Shaping a minibinder for a RelE/ParE family toxin

A methionine on a strand of the target sits between a greasy patch and a rim of charged helices. The target is a RelE/ParE family toxin of a type II toxin-antitoxin system from Gammaproteobacteria, and the binder is a 78-residue helical protein.

Target sequence: MCAEKTEQQEVDVYMSRRFEKYFDSLTEPEQKEVDEQIELIMDNPEIGEKKKGDLDFLRVHKFRMNNQQYLLAYSWVEQKVKIYLLSMGSHENFYDDQKRHRKADLRLIS

Starting binder: SELEFLKDLLDEIIASGASSRKEIIKMLEKAGKENPPYREVLSEILEAIEEAEKNGKHSSYEIFKIIRKKIRELKAAQ

The predicted pose of the binder on its target:
Amino acid sequence: MCAEKTEQQEVDVYMSRRFEKYFDSLTEPEQKEVDEQIELIMDNPEIGEKKKGDLDFLRVHKFRMNNQQYLLAYSWVEQKVKIYLLSMGSHENFYDDQKRHRKADLRLIS
Amino acid sequence: SELEFLKDLLDEIIASGASSRKEIIKMLEKAGKENPPYREVLSEILEAIEEAEKNGKHSSYEIFKIIRKKIRELKAAQ
């Protein structure tokens, strides 16, 4: 029997308005770098650190760009095979901002 | 303009919550039917999507990249 590998390799990617607005504010080289980071997330949706408590629906992927650390908040909803790109930032208030959007984000990913 | 049209279309796709290849392609095809002046630029995008698929790029995110690349090209040509 031929053991064809049925690949569910393609993840759907939802882009929130918050993420899109931040992404559009970036320069073209920065946007290309973020595209590469999103490709890494698509290749391994669990690459981001899973958060706890009120933000336990989030994973955060950290990377460096322009000598600065950036945070990309996303949710991986395995049952849907879907990544929700929710926010980006480079500021330590990043997690407080995600807490402010928790209710809306939970509604998006449900 | 083609630039303004594609920016608005990308915003509409994102606002609709479309996240699968099939959903996004359907929106691109509908936009072409409804906007005759922009059929050529949308055809180029749809061809690029098909070419990317032949090269193993099957993700819905690849479509966002293709649209944004076209937007960048149009900006550079202005």

Every binding verdict here rests on computed structures, and nothing is measured. Each variant changes the incumbent, the best design so far, and is compared with it.

R72D alters the binder's fourth helix, where Arg72 rests against target Glu28 and hydrogen-bonds to Gln31. Is this variant the better binder? Prediction: no, worse. Asp72 loses both contacts and puts a negative charge near Glu28, a likely source of repulsion.

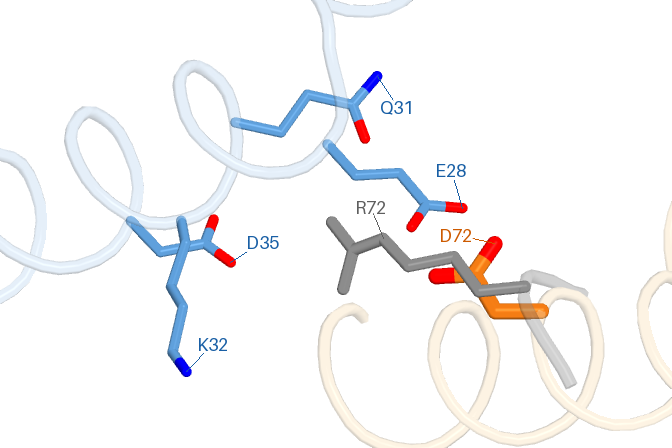
R72D beside target Glu28, Gln31, Lys32 and Asp35, with the old side chain gray, the new one orange and target residues blue. These views use one predicted model apiece and draw its polar contacts as dashes; some don't hold up in repeat predictions, and the text doesn't count them.

F64V shrinks binder Phe64, a fourth-helix residue that only grazes target Val13. Verdict on F64V? Prediction: strongly detrimental. The variant has no reliable docked arrangement. So faint a contact hardly explains this, but the ring may support the binder's own fold.

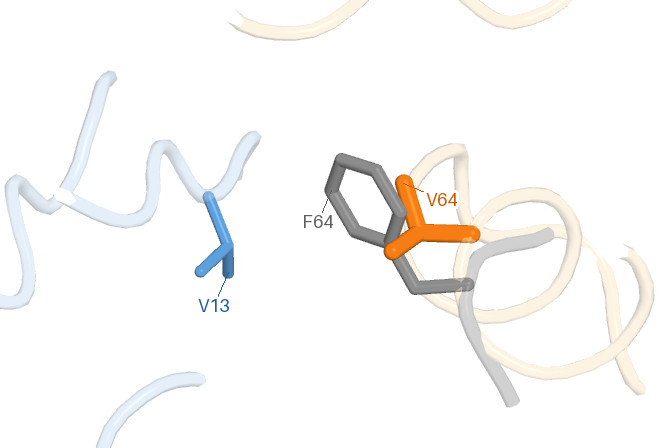
F64V beside target Val13.

G56R replaces binder Gly56, a loop residue with no lasting target contact. How does it change affinity? Prediction: probably leaves it unchanged. Arg56 finds no steady partner either, and the starting design remains the incumbent.

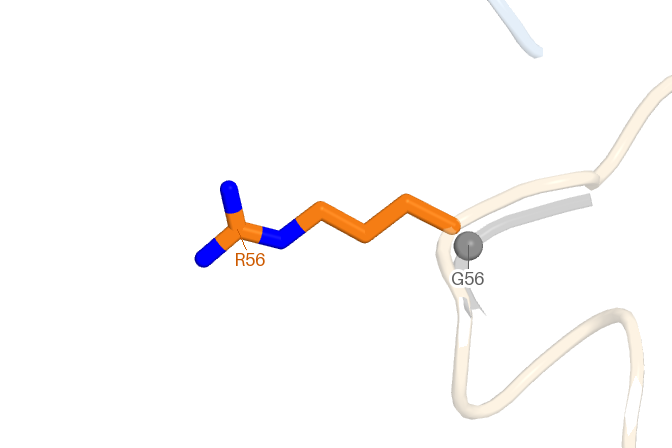
G56R, with no target residue near enough to draw.

L42I changes binder Leu42, in the third helix and away from the target. Is this variant the better binder? Prediction: yes, and it becomes the incumbent. Ile42 also stays clear of the target, so contacts do not explain the gain. Internal packing might.

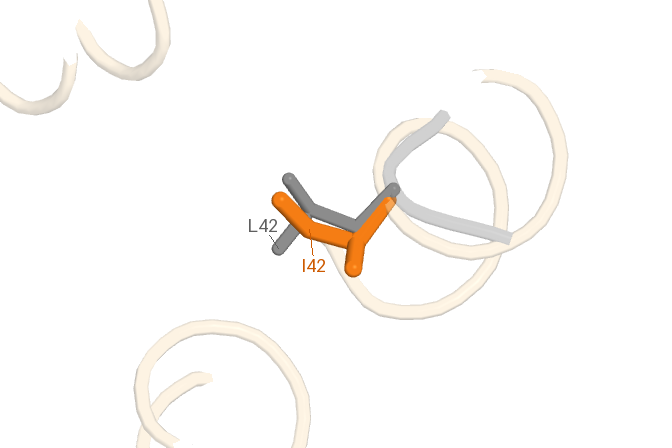
L42I, with no target residue near enough to draw.

E62Y replaces binder Glu62, whose charge on the fourth helix lies near the like charge of target Glu39. Verdict on E62Y? Prediction: strongly detrimental. Tyr62 leans on target Met42, and binder Ser59 trades that contact for a hydrogen bond to target Val11. Binder Ile14 leaves target Met15, and binder Ser19 loses its backbone bond to target Val13. The bulky ring may relieve repulsion at the cost of unseating the binder.

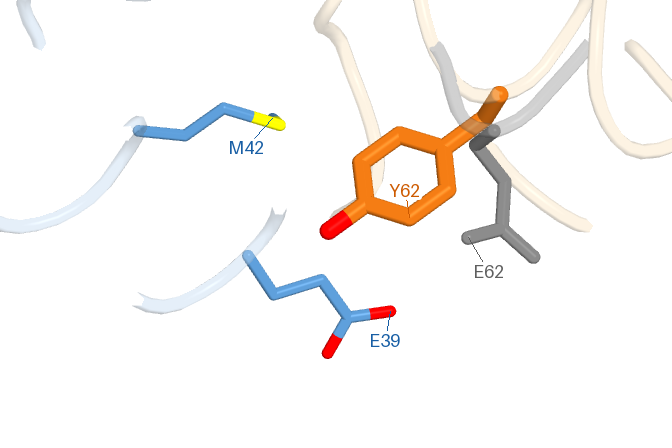
E62Y beside target Glu39 and Met42.

A15D/K69E puts acids in the binder's first and fourth helices, where neither Ala15 nor Lys69 holds a target contact. How does the pair change affinity? Prediction: probably raises it, and both mutations join L42I in the incumbent. Asp15 forms a salt bridge with target Arg17, binder Lys57 gains one with target Glu39, and Glu69 sits near the like-charged target Glu28. The bridges plausibly help, but neither mutation can be credited alone.

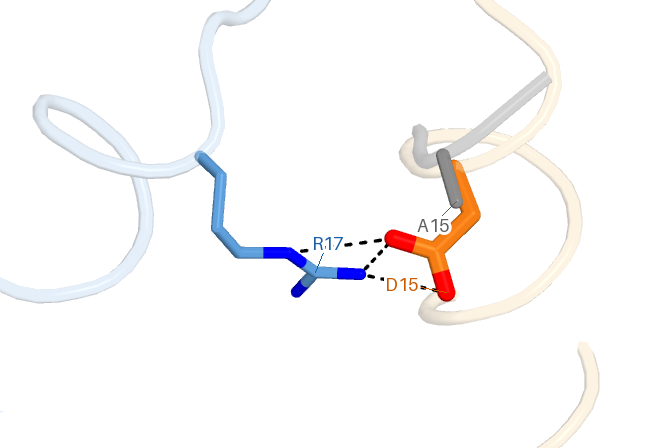
A15D beside target Arg17.

D11Y replaces binder Asp11 in the first helix, which holds target Arg17 by a salt bridge and a backbone hydrogen bond but lies near acidic Glu20. Is this variant the better binder? Prediction: no, comparable, so the incumbent stays. Tyr11 lies against target Arg17 and Glu20. Added packing and reduced repulsion may offset the lost bonds.

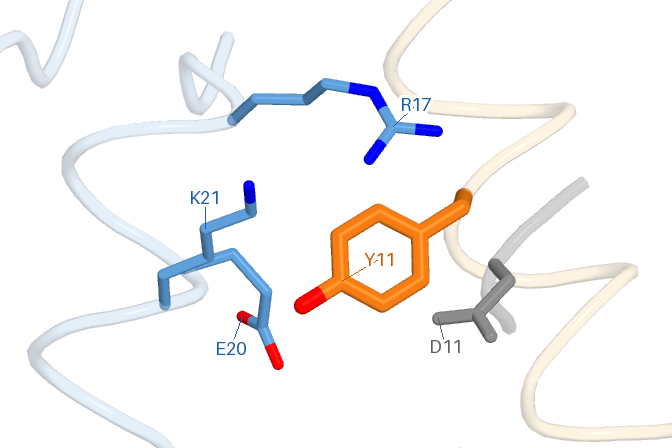
D11Y beside target Arg17, Glu20 and Lys21.

D11F/I14V changes the same Arg17-binding aspartate along with binder Ile14, which covers target Met15, Arg17 and Glu20. Verdict on the pair? Prediction: neutral, and it is not kept. Phe11 contacts target Arg17, Glu20 and Lys21, while Val14 retains the isoleucine's partners. Again a ring seems able to stand in for the acid.

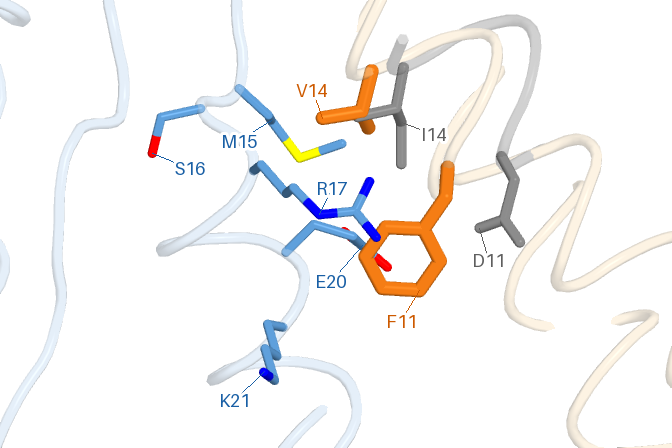
D11F/I14V beside target Met15, Ser16, Arg17, Glu20 and Lys21.

R72L returns to binder Arg72, which meets target Glu28 and Gln31. How does it change affinity? Prediction: probably lowers it sharply. Leu72 still touches Glu28 but cannot hydrogen-bond to Gln31, and binder Ile14 slips off target Met15. Since an uncharged replacement also suffers, arginine's long, positive, hydrogen-bonding side chain seems valuable in itself.

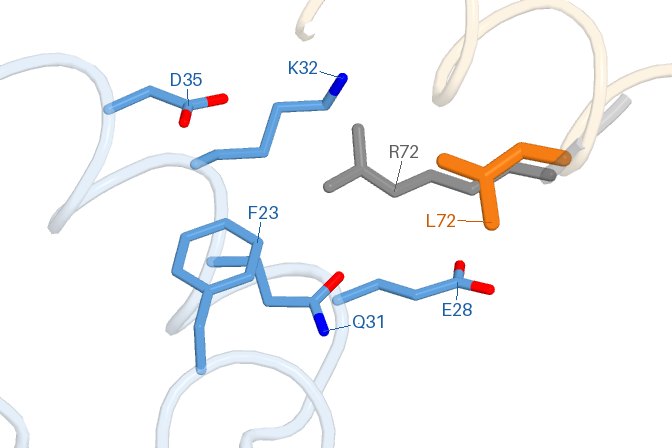
R72L beside target Phe23, Glu28, Gln31, Lys32 and Asp35.

Y61Q/F64I replaces two rings on the binder's fourth helix. Tyr61 nestles among target Val13, Met15, Asp35, Ile38, Met42 and Leu85 and hydrogen-bonds to Asp35, while Phe64 now rests on target Met15. Is this variant the better binder? Prediction: no, far worse. No convincing bound arrangement emerges. The pair probably strips too much nonpolar surface, though the blame cannot be divided.

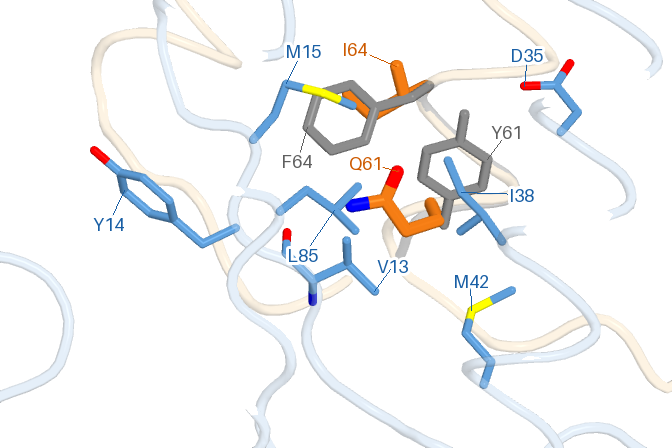
Y61Q/F64I laid onto the incumbent's pose, beside target Val13, Tyr14, Met15, Asp35, Ile38, Met42 and Leu85.

Y61L changes only binder Tyr61, the ring in that pocket. Verdict on Y61L? Prediction: strongly detrimental. Leu61 reaches just Ile38 and Met42 of the target, and the hydrogen bond to Asp35 disappears. Greasiness alone appears insufficient, as the pocket seems to suit tyrosine's length, flat face and hydroxyl.

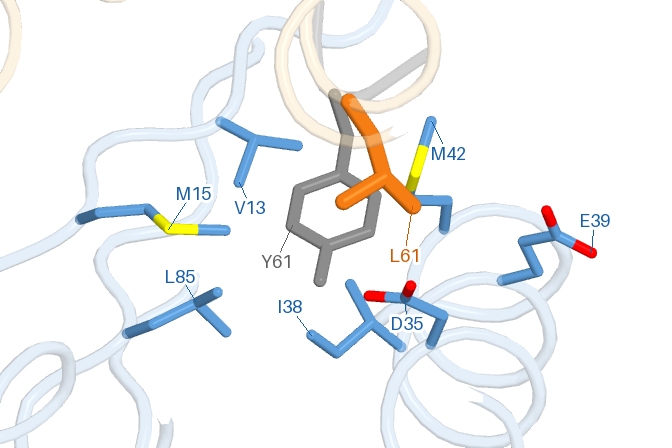
Y61L beside target Val13, Met15, Asp35, Ile38, Glu39, Met42 and Leu85.

S19D alters a binder loop. Ser19 pairs backbone to backbone with target Val13, touches Tyr14 and hydrogen-bonds to Lys82. How does the mutation change affinity? Prediction: probably lowers it sharply. Asp19 keeps Tyr14 and gains a salt bridge with Lys82, but the backbone pairing is gone. Close fit against the target strand seems to matter more than the added charge pair.

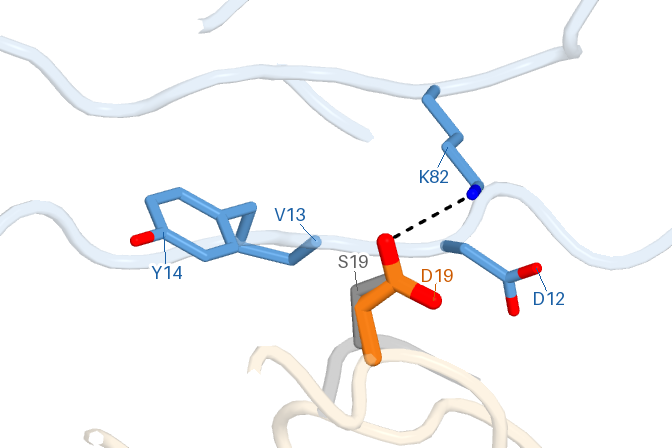
S19D beside target Asp12, Val13, Tyr14 and Lys82.

S59A/K65V changes binder Ser59, a loop residue touching target Met42, and binder Lys65, which lies along target Asp35 and forms a salt bridge with Glu39. Is this variant the better binder? Prediction: no, worse. Ala59 keeps Met42 and Val65 keeps Asp35, but the bridge goes, as does binder His58's contact with target Glu10. Losing a positive charge over an acidic helix is a plausible cause, though it is not isolated.

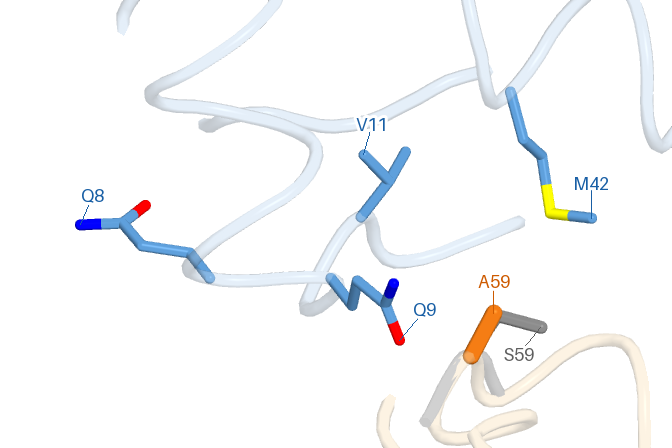
S59A beside target Gln8, Gln9, Val11 and Met42.

G56W/E69L replaces binder Gly56, whose backbone now hydrogen-bonds to that of target Gln8, and binder Glu69, near acidic target Glu28. Verdict on the pair? Prediction: detrimental. Trp56 loses that bond and merely brushes target Lys5, while Leu69 has no stable partner. Both add greasy surface with little to bury it against, and either could be responsible.

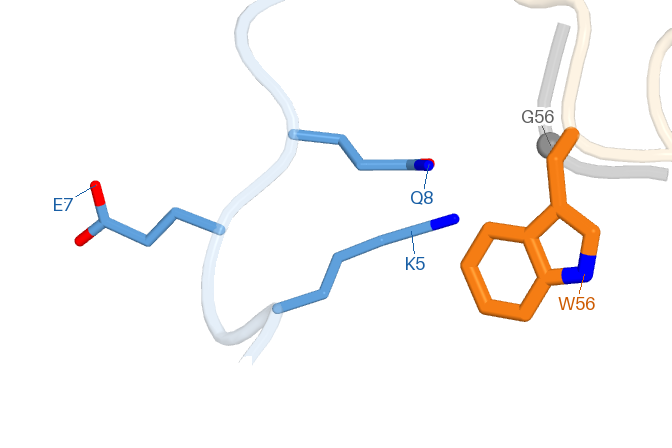
G56W beside target Lys5, Glu7 and Gln8.

D15Q/F64M changes binder Asp15, salt-bridged to target Arg17, and binder Phe64, which rests on target Met15. How does the pair change affinity? Prediction: probably lowers it sharply. Gln15 hardly reaches Arg17, Met64 holds no target contact, and binder Ser19 loses its backbone pairing. Either the missing charge or the missing ring could loosen the interface.

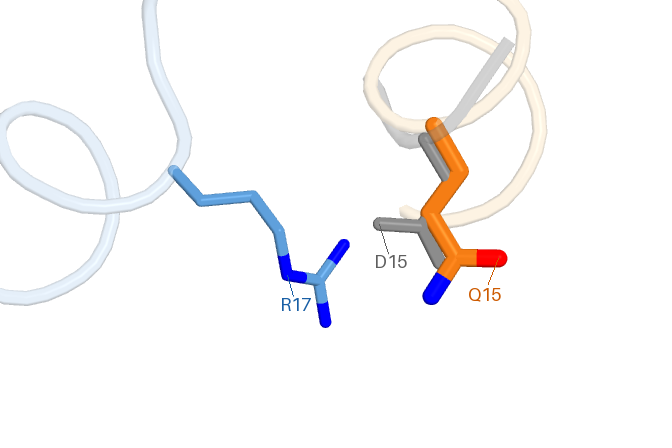
D15Q beside target Arg17.

L10Y enlarges binder Leu10, a first-helix residue without a regular target partner. Is this variant the better binder? Prediction: yes, and it becomes the incumbent. Tyr10 settles against target Glu20, and binder Arg68 gains a salt bridge with target Asp35, although binder Lys57 loses its own with Glu39. The longer side chain likely extends the interface at its edge.

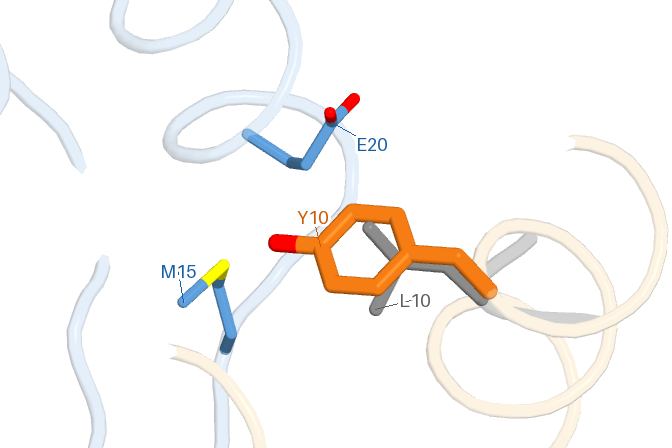
L10Y beside target Met15 and Glu20.

R72P replaces binder Arg72, still engaging target Glu28 and Gln31 and now near positively charged Lys32. Verdict on R72P? Prediction: detrimental. Pro72 keeps no lasting target contact. Like aspartate and leucine, it gives up the Gln31 hydrogen bond, and it may also distort the helix.

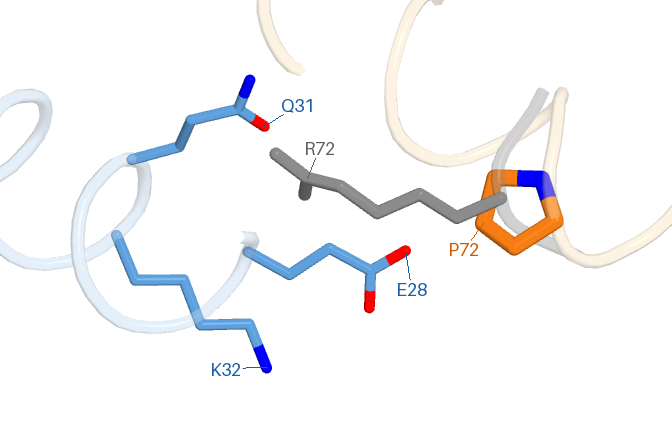
R72P beside target Glu28, Gln31 and Lys32.

The best design carries L10Y/A15D/L42I/K69E. It is predicted to bind far better than the start, with a confidently modelled interface.

Final binder: SELEFLKDLYDEIIDSGASSRKEIIKMLEKAGKENPPYREVISEILEAIEEAEKNGKHSSYEIFKIIREKIRELKAAQ

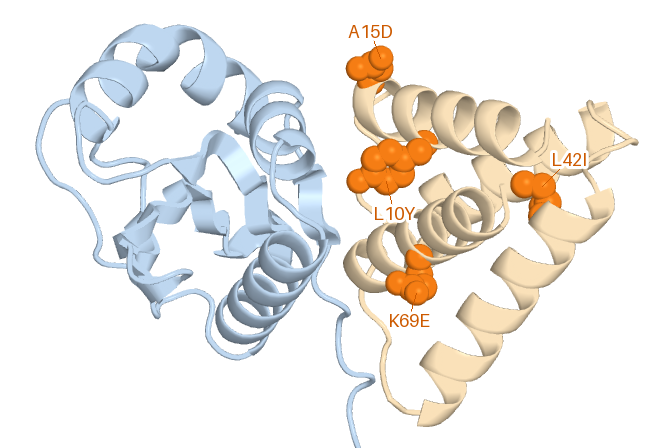
The final complex, with the target pale blue, the binder pale orange and the changed side chains as orange spheres.

The predictions favor an aromatic center on the binder. Tyr61 fills the pocket around target Val13, Met15, Ile38, Met42 and Leu85 while bonding to Asp35, and Phe64 sits alongside. Small, polar Ser19 pairs with the target strand. Along the target's acidic stretch, long positive side chains are preferred: Arg72 at Glu28 and Gln31 has the clearest support, Lys65 at Glu39 is tested only in a pair, and Arg68 at Asp35 is untested.

Near target Arg17 and Glu20, the predictions favor tyrosine at binder position 10 and, less certainly, an acid at 15, while position 11 accepts aspartate or an aromatic ring. They also favor isoleucine at binder position 42, outside the interface. They argue against shrinking the central rings, replacing Arg72, placing a bulky ring at binder position 62, or trading Ser19's backbone pairing for a salt bridge.